# Side-chain swaps in a minibinder against a PIN domain nuclease

The target was a PIN domain nuclease from Spirochaetia, possibly a single domain of a larger protein.

Target sequence: MILVDSSVWIDFFKGKENTIPLIELIENNTICINDLILAELLPSVVHKREKELVELLNSITKLDLVVNWNQITSMQILNLKNGINKVGIPDLIIAQNAIEHGVELFSIDNHFFLMEKIHGYKMYNTKN

The site was a mostly helical surface, with a hydrophobic patch bordered by glutamates and lysines. The binder was an 87-residue helical miniprotein.

Starting binder sequence: SEEQEAENRAEEEAELEGLSAEERVEQIREDMGGIRIIRSKQAKLLKAGTLSNLADRLFRVVYRILKKRLKRLKESLEEEGVEYEPQ

The patch included target W9, F12, F13, I20, I23, I26, L53 and L56. Binder helix 3 covered much of it, helix 2 lay along target I20 and I23, and helix 1 reached target K48 and R49.

All structures and effects described here came from a structure prediction model rather than measurement, and real binding may differ. Each mutant was compared with the reference, meaning the best design up to that point, and its swaps were carried forward only where stated.

## 1. E30M and F59W

The mutant carrying E30M and F59W underperformed badly in silico. In the reference, binder E30 formed a salt bridge with target K16, and binder F59 rested against target I23. Methionine cannot keep that charge pair, and tryptophan may have been too bulky. The mutant could not be placed reliably on the target, so both explanations remained guesses.

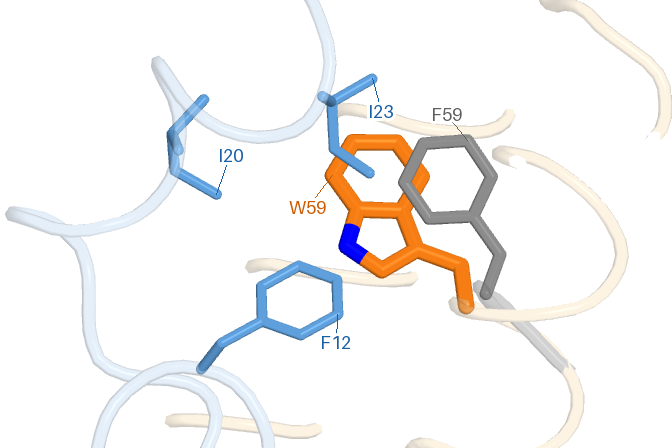
Binder swap F59W near target F12, I20 and I23, with the old side chain in gray, the new one in orange and target residues in blue. Only one of the repeated predictions is pictured each time, with dashes for its possible hydrogen bonds; the discussion ignores those that don't recur across predictions.

## 2. V61R and V62I

Computed binding went down sharply with V61R and V62I. Both valines sat in helix 3, V61 against target E52 and L53, and V62 against target F12 and F13. No trustworthy model of the new complex emerged. Arginine may have brought charge too near the hydrophobic patch, or isoleucine may have crowded the aromatic rings.

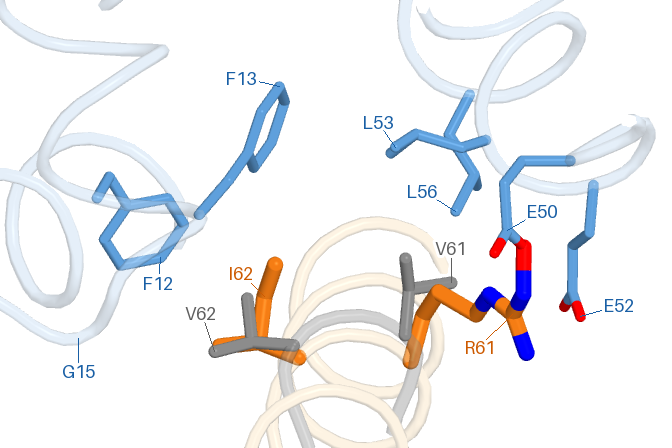
Binder swaps V61R and V62I, with target F12, F13, E52, L53 and L56.

## 3. E11R and L66I

Together, E11R and L66I were predicted to be neutral. Binder E11 in helix 1 had only grazed the target, whereas arginine hydrogen-bonded to the backbone of target H47 and lay against target R49, close to a like charge. In helix 3, isoleucine loosened the contact that binder L66 had made with target K14, and binder Q4 also left target R49. Gains and losses may have cancelled.

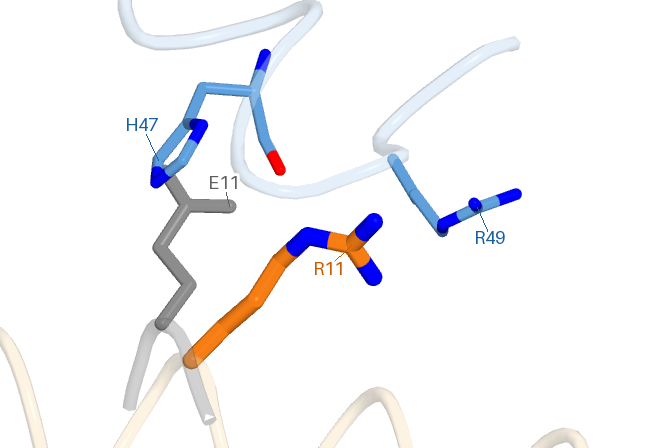
Binder swap E11R beside target H47 and R49, with the old binder superimposed on the new pose.

## 4. T50R and L66E

The pair T50R and L66E underperformed in silico. Binder loop position 50 stayed at the fringe of the interface, near target E27. Binder E66 kept the leucine's contact with target K14 and added hydrogen bonds to the backbone of target K14 and G15. These contacts did not explain the decline, although stripping water from a carboxylate can cost more than its new bonds return.

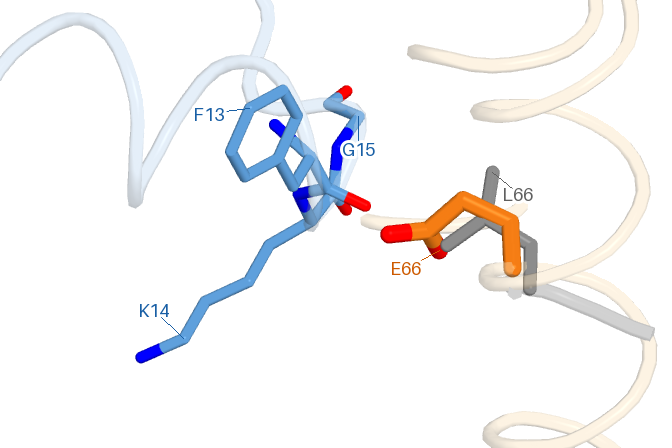
Binder swap L66E next to target F13, K14 and G15.

## 5. A55F and F59M

Combining A55F with F59M was predicted to be strongly deleterious. The new ring at binder position 55 covered target I23, I26 and E27, far more than alanine had reached, while binder residue 59 moved from target I23 to F12. Further along helix 3, binder R64 and K68 lost their salt bridges to target E52 and E50, respectively. The redistributed bulk may have changed how the helix was seated.

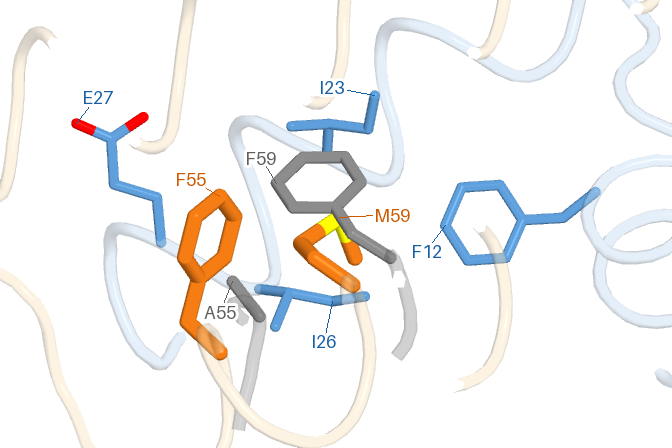
Binder swaps A55F and F59M among target F12, I23, I26 and E27.

## 6. I65Y and K68R

With I65Y and K68R, computed binding went down. Both helix 3 positions had engaged target E50, the isoleucine by packing and the lysine through a salt bridge. Tyrosine lay against target F13 and K14 instead, and arginine hardly reached target E50 despite keeping the positive charge. Losing hold of that glutamate was one possible cause.

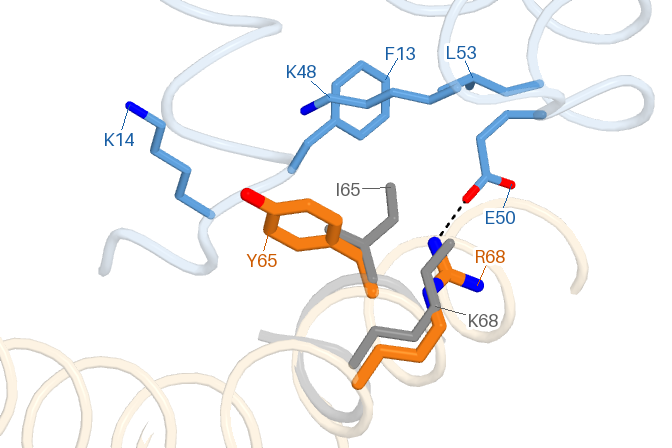
Binder swaps I65Y and K68R, with target F13, K14, K48, E50 and L53.

## 7. V25I and I37L

The mutant with V25I and I37L outperformed the starting design in silico and became the reference. Binder position 25 in helix 2 had no lasting target contact before or after, and L37 touched target E17 and I20 just as isoleucine had. Elsewhere, binder E11 settled against target H47. The contacts explained little, but leucine's greater preference for helices, or better packing within the binder, may have helped.

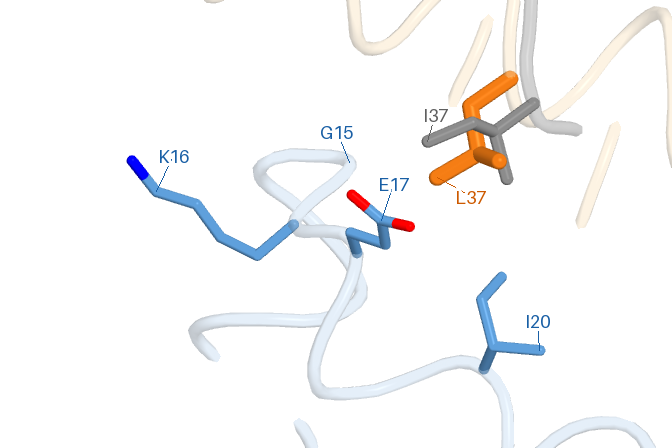
Binder swap I37L near target G15, K16, E17 and I20.

## 8. I28L and V61I

Swapping in I28L and V61I sent computed binding steeply down. Binder position 28 in helix 2 stayed off the interface, and I61 met target E52 and L53 as valine had. The salt bridge from binder K68 to target E50 disappeared, which hardly accounted for so large a drop. Either swap might have disturbed helix packing through a change in side-chain shape.

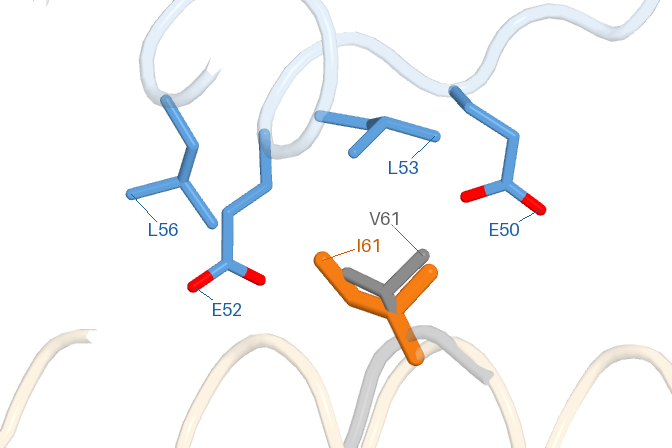
Binder swap V61I beside target E50, E52, L53 and L56.

## 9. D31T and G34L

Computed binding went up sharply with D31T and G34L, and this mutant became the reference. In helix 2, binder D31 had made no stable contact and G34 had only brushed target G15. Leucine now reached target F12, G15, I20 and I23, while binder T31 lay against target G15 and formed a hydrogen bond between the two backbones.

The binder also shifted on the target. Its N8 engaged target K48 and its Q4 bonded to the backbone of target H47, while its E15 and E30 gave up salt bridges to target K48 and K16. Filling the hydrophobic space left by glycine probably outweighed those losses, though the two swaps were not tested separately.

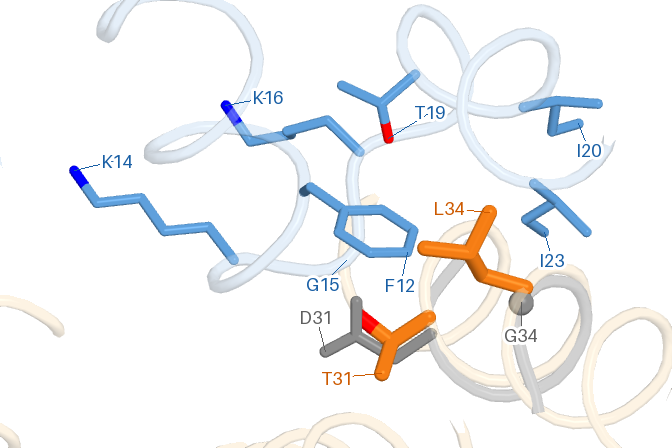
Binder swaps G34L and D31T near target F12, G15, I20 and I23, with the old binder superimposed on the new pose.

## 10. V61Y and R64Y

Introducing V61Y and R64Y left computed binding essentially unchanged. Binder Y61 kept the valine's contacts with target E52, L53 and L56 and added a hydrogen bond to target E50. Binder Y64 lost the arginine's salt bridge to that same glutamate and found no other partner. One polar interaction may have replaced the other, and position 61 evidently had room for a ring in this setting.

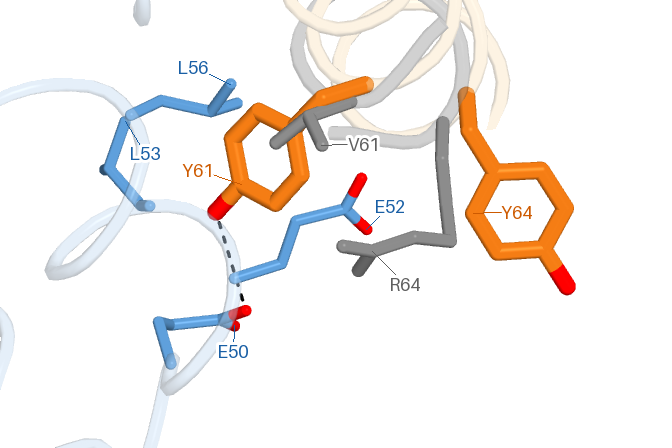
Binder swaps V61Y and R64Y, with target E50, E52, L53 and L56.

## 11. E30Y and L34R

The combination of E30Y and L34R was predicted to be highly deleterious. Binder E30 had lain against target K16 and E17 and bonded to the latter's backbone, whereas tyrosine only skimmed target G15. Binder R34 made hydrogen bonds to target T19 and the K16 backbone but lost the leucine's contact with target F12. The backbone bond between binder T31 and target G15 also broke. The new polar bonds seemed a poor trade for the earlier close fit.

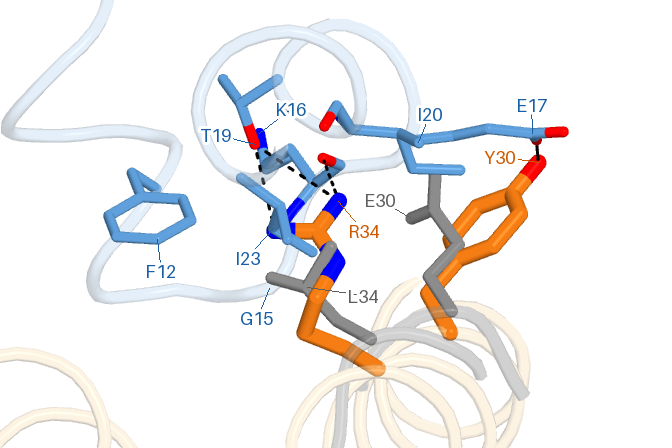
Binder swaps L34R and E30Y among target F12, G15, K16, E17, T19, I20 and I23.

## 12. L37Y and L45G

In silico, the mutant with L37Y and L45G performed about as well as the reference. Binder Y37 preserved the leucine's packing against target I20 and I23 and gained a hydrogen bond to target E24. Later in helix 2, glycine removed the contact between binder L45 and target E27. That loss, or glycine's flexibility, may have offset any benefit from tyrosine.

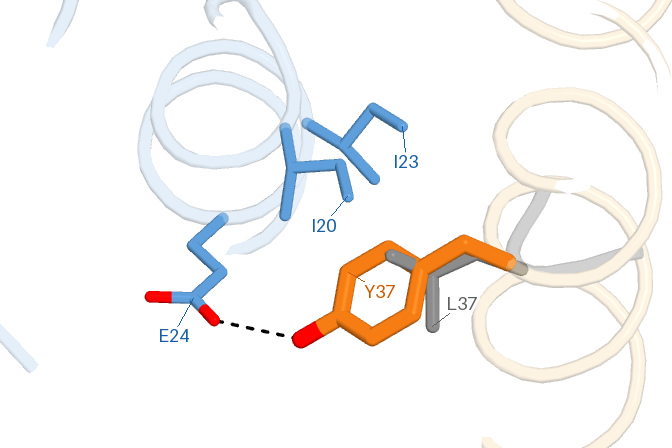
Binder swap L37Y next to target I20, I23 and E24.

## 13. I25V and L34G

Restoring two starting residues through I25V and L34G brought computed binding down. Binder position 25 remained away from the target, while glycine gave up the leucine's contacts with target F12, I20 and I23. Binder N8 also let go of target K48, although binder K68 regained its salt bridge to target E50. The emptied hydrophobic space was the most visible candidate for the loss.

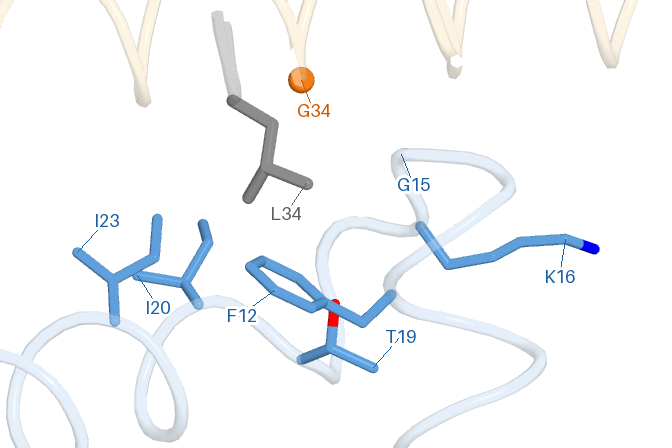
Binder swap L34G, with target F12, G15, I20 and I23.

## 14. N8D and L34A

Pairing N8D with L34A was predicted to be deleterious. Binder N8 had hydrogen-bonded to the backbone of target K48, but aspartate, which lacks the amide donor, scarcely touched that residue. Alanine at binder position 34 still met target G15 but fell short of target F12, I20 and I23. Binder T31 also lost its hold on target G15. Either swap could have contributed.

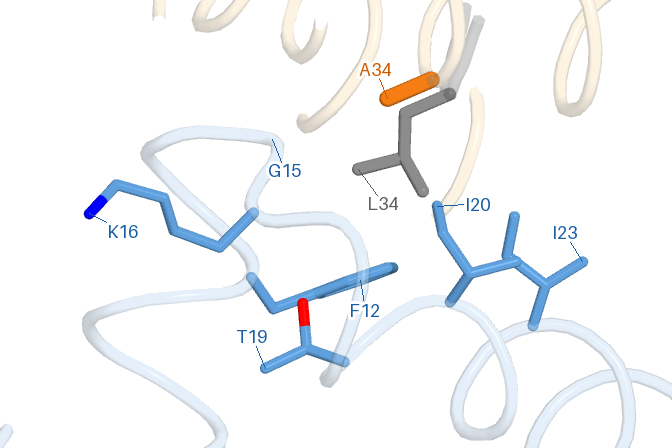
Binder swap L34A near target F12, G15, I20 and I23.

## 15. E13L and L34G

The mutant bearing E13L and L34G underperformed the reference in silico. Binder position 13 in helix 1 made no persistent target contact with either side chain. Glycine again withdrew from target F12, I20 and I23, and binder E15 and R29 lost salt bridges to target K14 and E17. A repeated decline with a different partner swap strengthened the inference that binder L34 mattered.

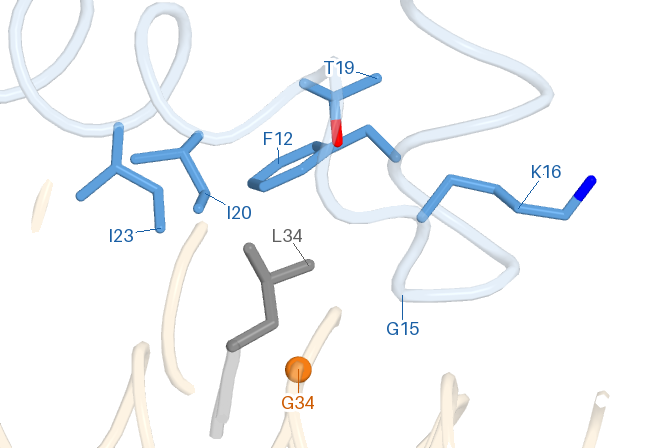
Binder swap L34G beside target F12, G15, K16, T19, I20 and I23.

## 16. F59Y and V61M

Computed binding went far down with F59Y and V61M. Binder F59 had spanned target I23, I26 and E27, of which tyrosine kept only I23. Binder M61 held target E52 and L53 but lost L56, and helix 2 shed polar bonds to target E17. The added hydroxyl may have suited the hydrophobic surface poorly, though methionine's altered fit could also have been responsible.

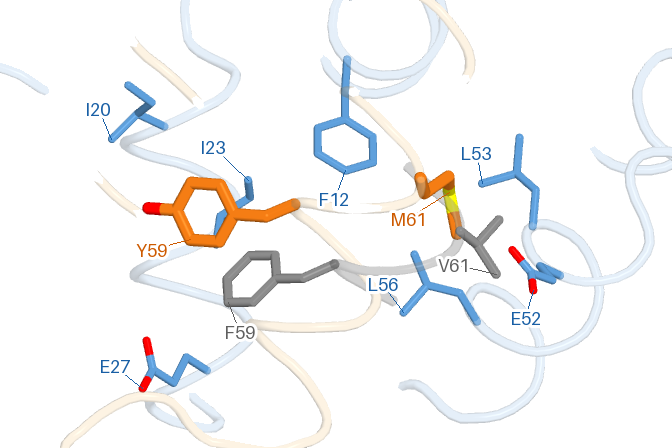
Binder swaps V61M and F59Y, with target I23, E27, E52, L53 and L56.

## 17. E7S and F59K

The swaps E7S and F59K were jointly predicted to be deleterious. Serine removed a marginal contact between binder E7 and target H47, and nearby binder Q4 and N8 lost their bonds to the target backbone. Binder K59 formed a salt bridge with target E27 but abandoned the ring's packing against target I23 and I26. A charge pair probably could not replace that nonpolar contact, although the looser helix 1 may have shared the blame.

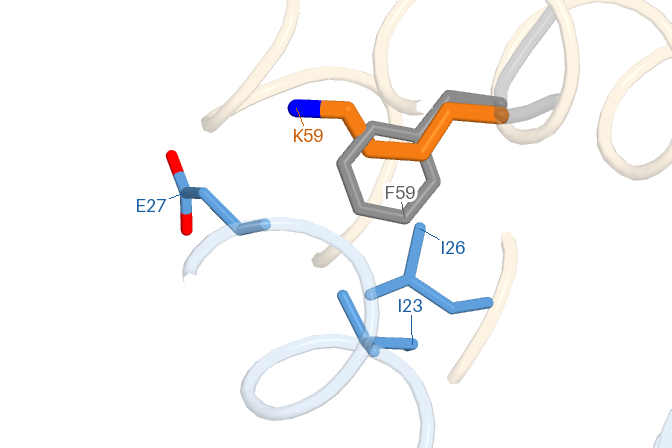
Binder swap F59K next to target I23, I26 and E27.

## 18. E13L and G33K

Together, E13L and G33K were predicted to be beneficial, and both were kept. Binder position 13 again stayed clear of the target. Where binder G33 had offered no lasting contact, lysine lay along target E17 and I20 and formed a salt bridge with the glutamate. Binder K44 also paired with target E27 as binder L45 moved off it. Because binder E26 and E30 sat close to target E17, the added positive charge may have eased repulsion, though a contribution from E13L could not be excluded.

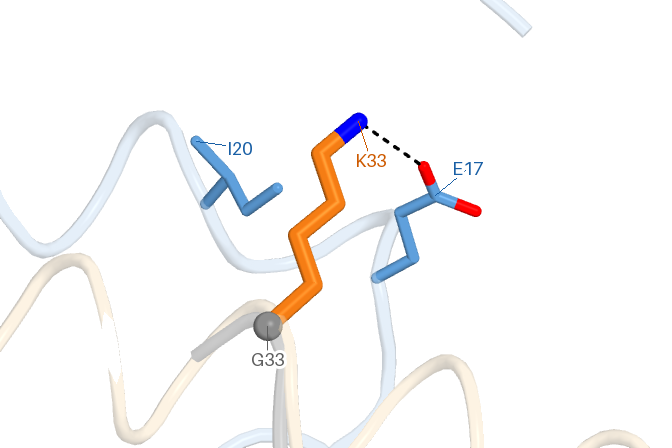
Binder swap G33K beside target E17 and I20.

## The final design

The last mutant was the best overall and greatly outperformed the starting design in silico, with a confidently predicted interface. It carried E13L, V25I, D31T, G33K, G34L and I37L.

Final binder sequence: SEEQEAENRAEELAELEGLSAEERIEQIRETMKLIRLIRSKQAKLLKAGTLSNLADRLFRVVYRILKKRLKRLKESLEEEGVEYEPQ

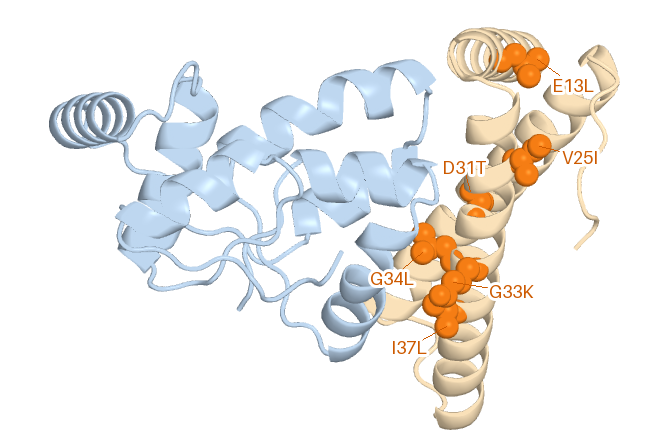
The whole final complex, with the target in pale blue, the binder in pale orange and side chains that differ from the start as orange spheres.

## What the predictions favored

The predictions favored broad nonpolar coverage of the target's hydrophobic patch by two helices. Since swaps came in pairs, preferences at single positions remained inferences. The clearest was for leucine at binder position 34, reaching target F12, I20 and I23. Mutants with glycine, alanine or arginine there all underperformed. Phenylalanine was favored at binder position 59, where every replacement accompanied a decline. Binder L37, I38, L54, L58, V61 and V62 extended the nonpolar face. Tyrosine appeared tolerable at binder positions 37 and 61, but valine was the safer choice at 61, where mutants with arginine, isoleucine or methionine fared much worse.

Around that core, the favored design held the target backbone, with binder T31 at target G15, binder R69 at target K14, and binder Q4 and N8 at target H47 and K48. It also met the acidic border with positive side chains: binder R29 and K33 at target E17, binder K41 and K44 around target E24 and E27, and binder R57 and R64 around target E50, E52 and E55.

The predictions argued against shrinking or charging binder position 34, replacing the ring at binder position 59, and accepting a new hydrogen bond or salt bridge at the expense of hydrophobic packing.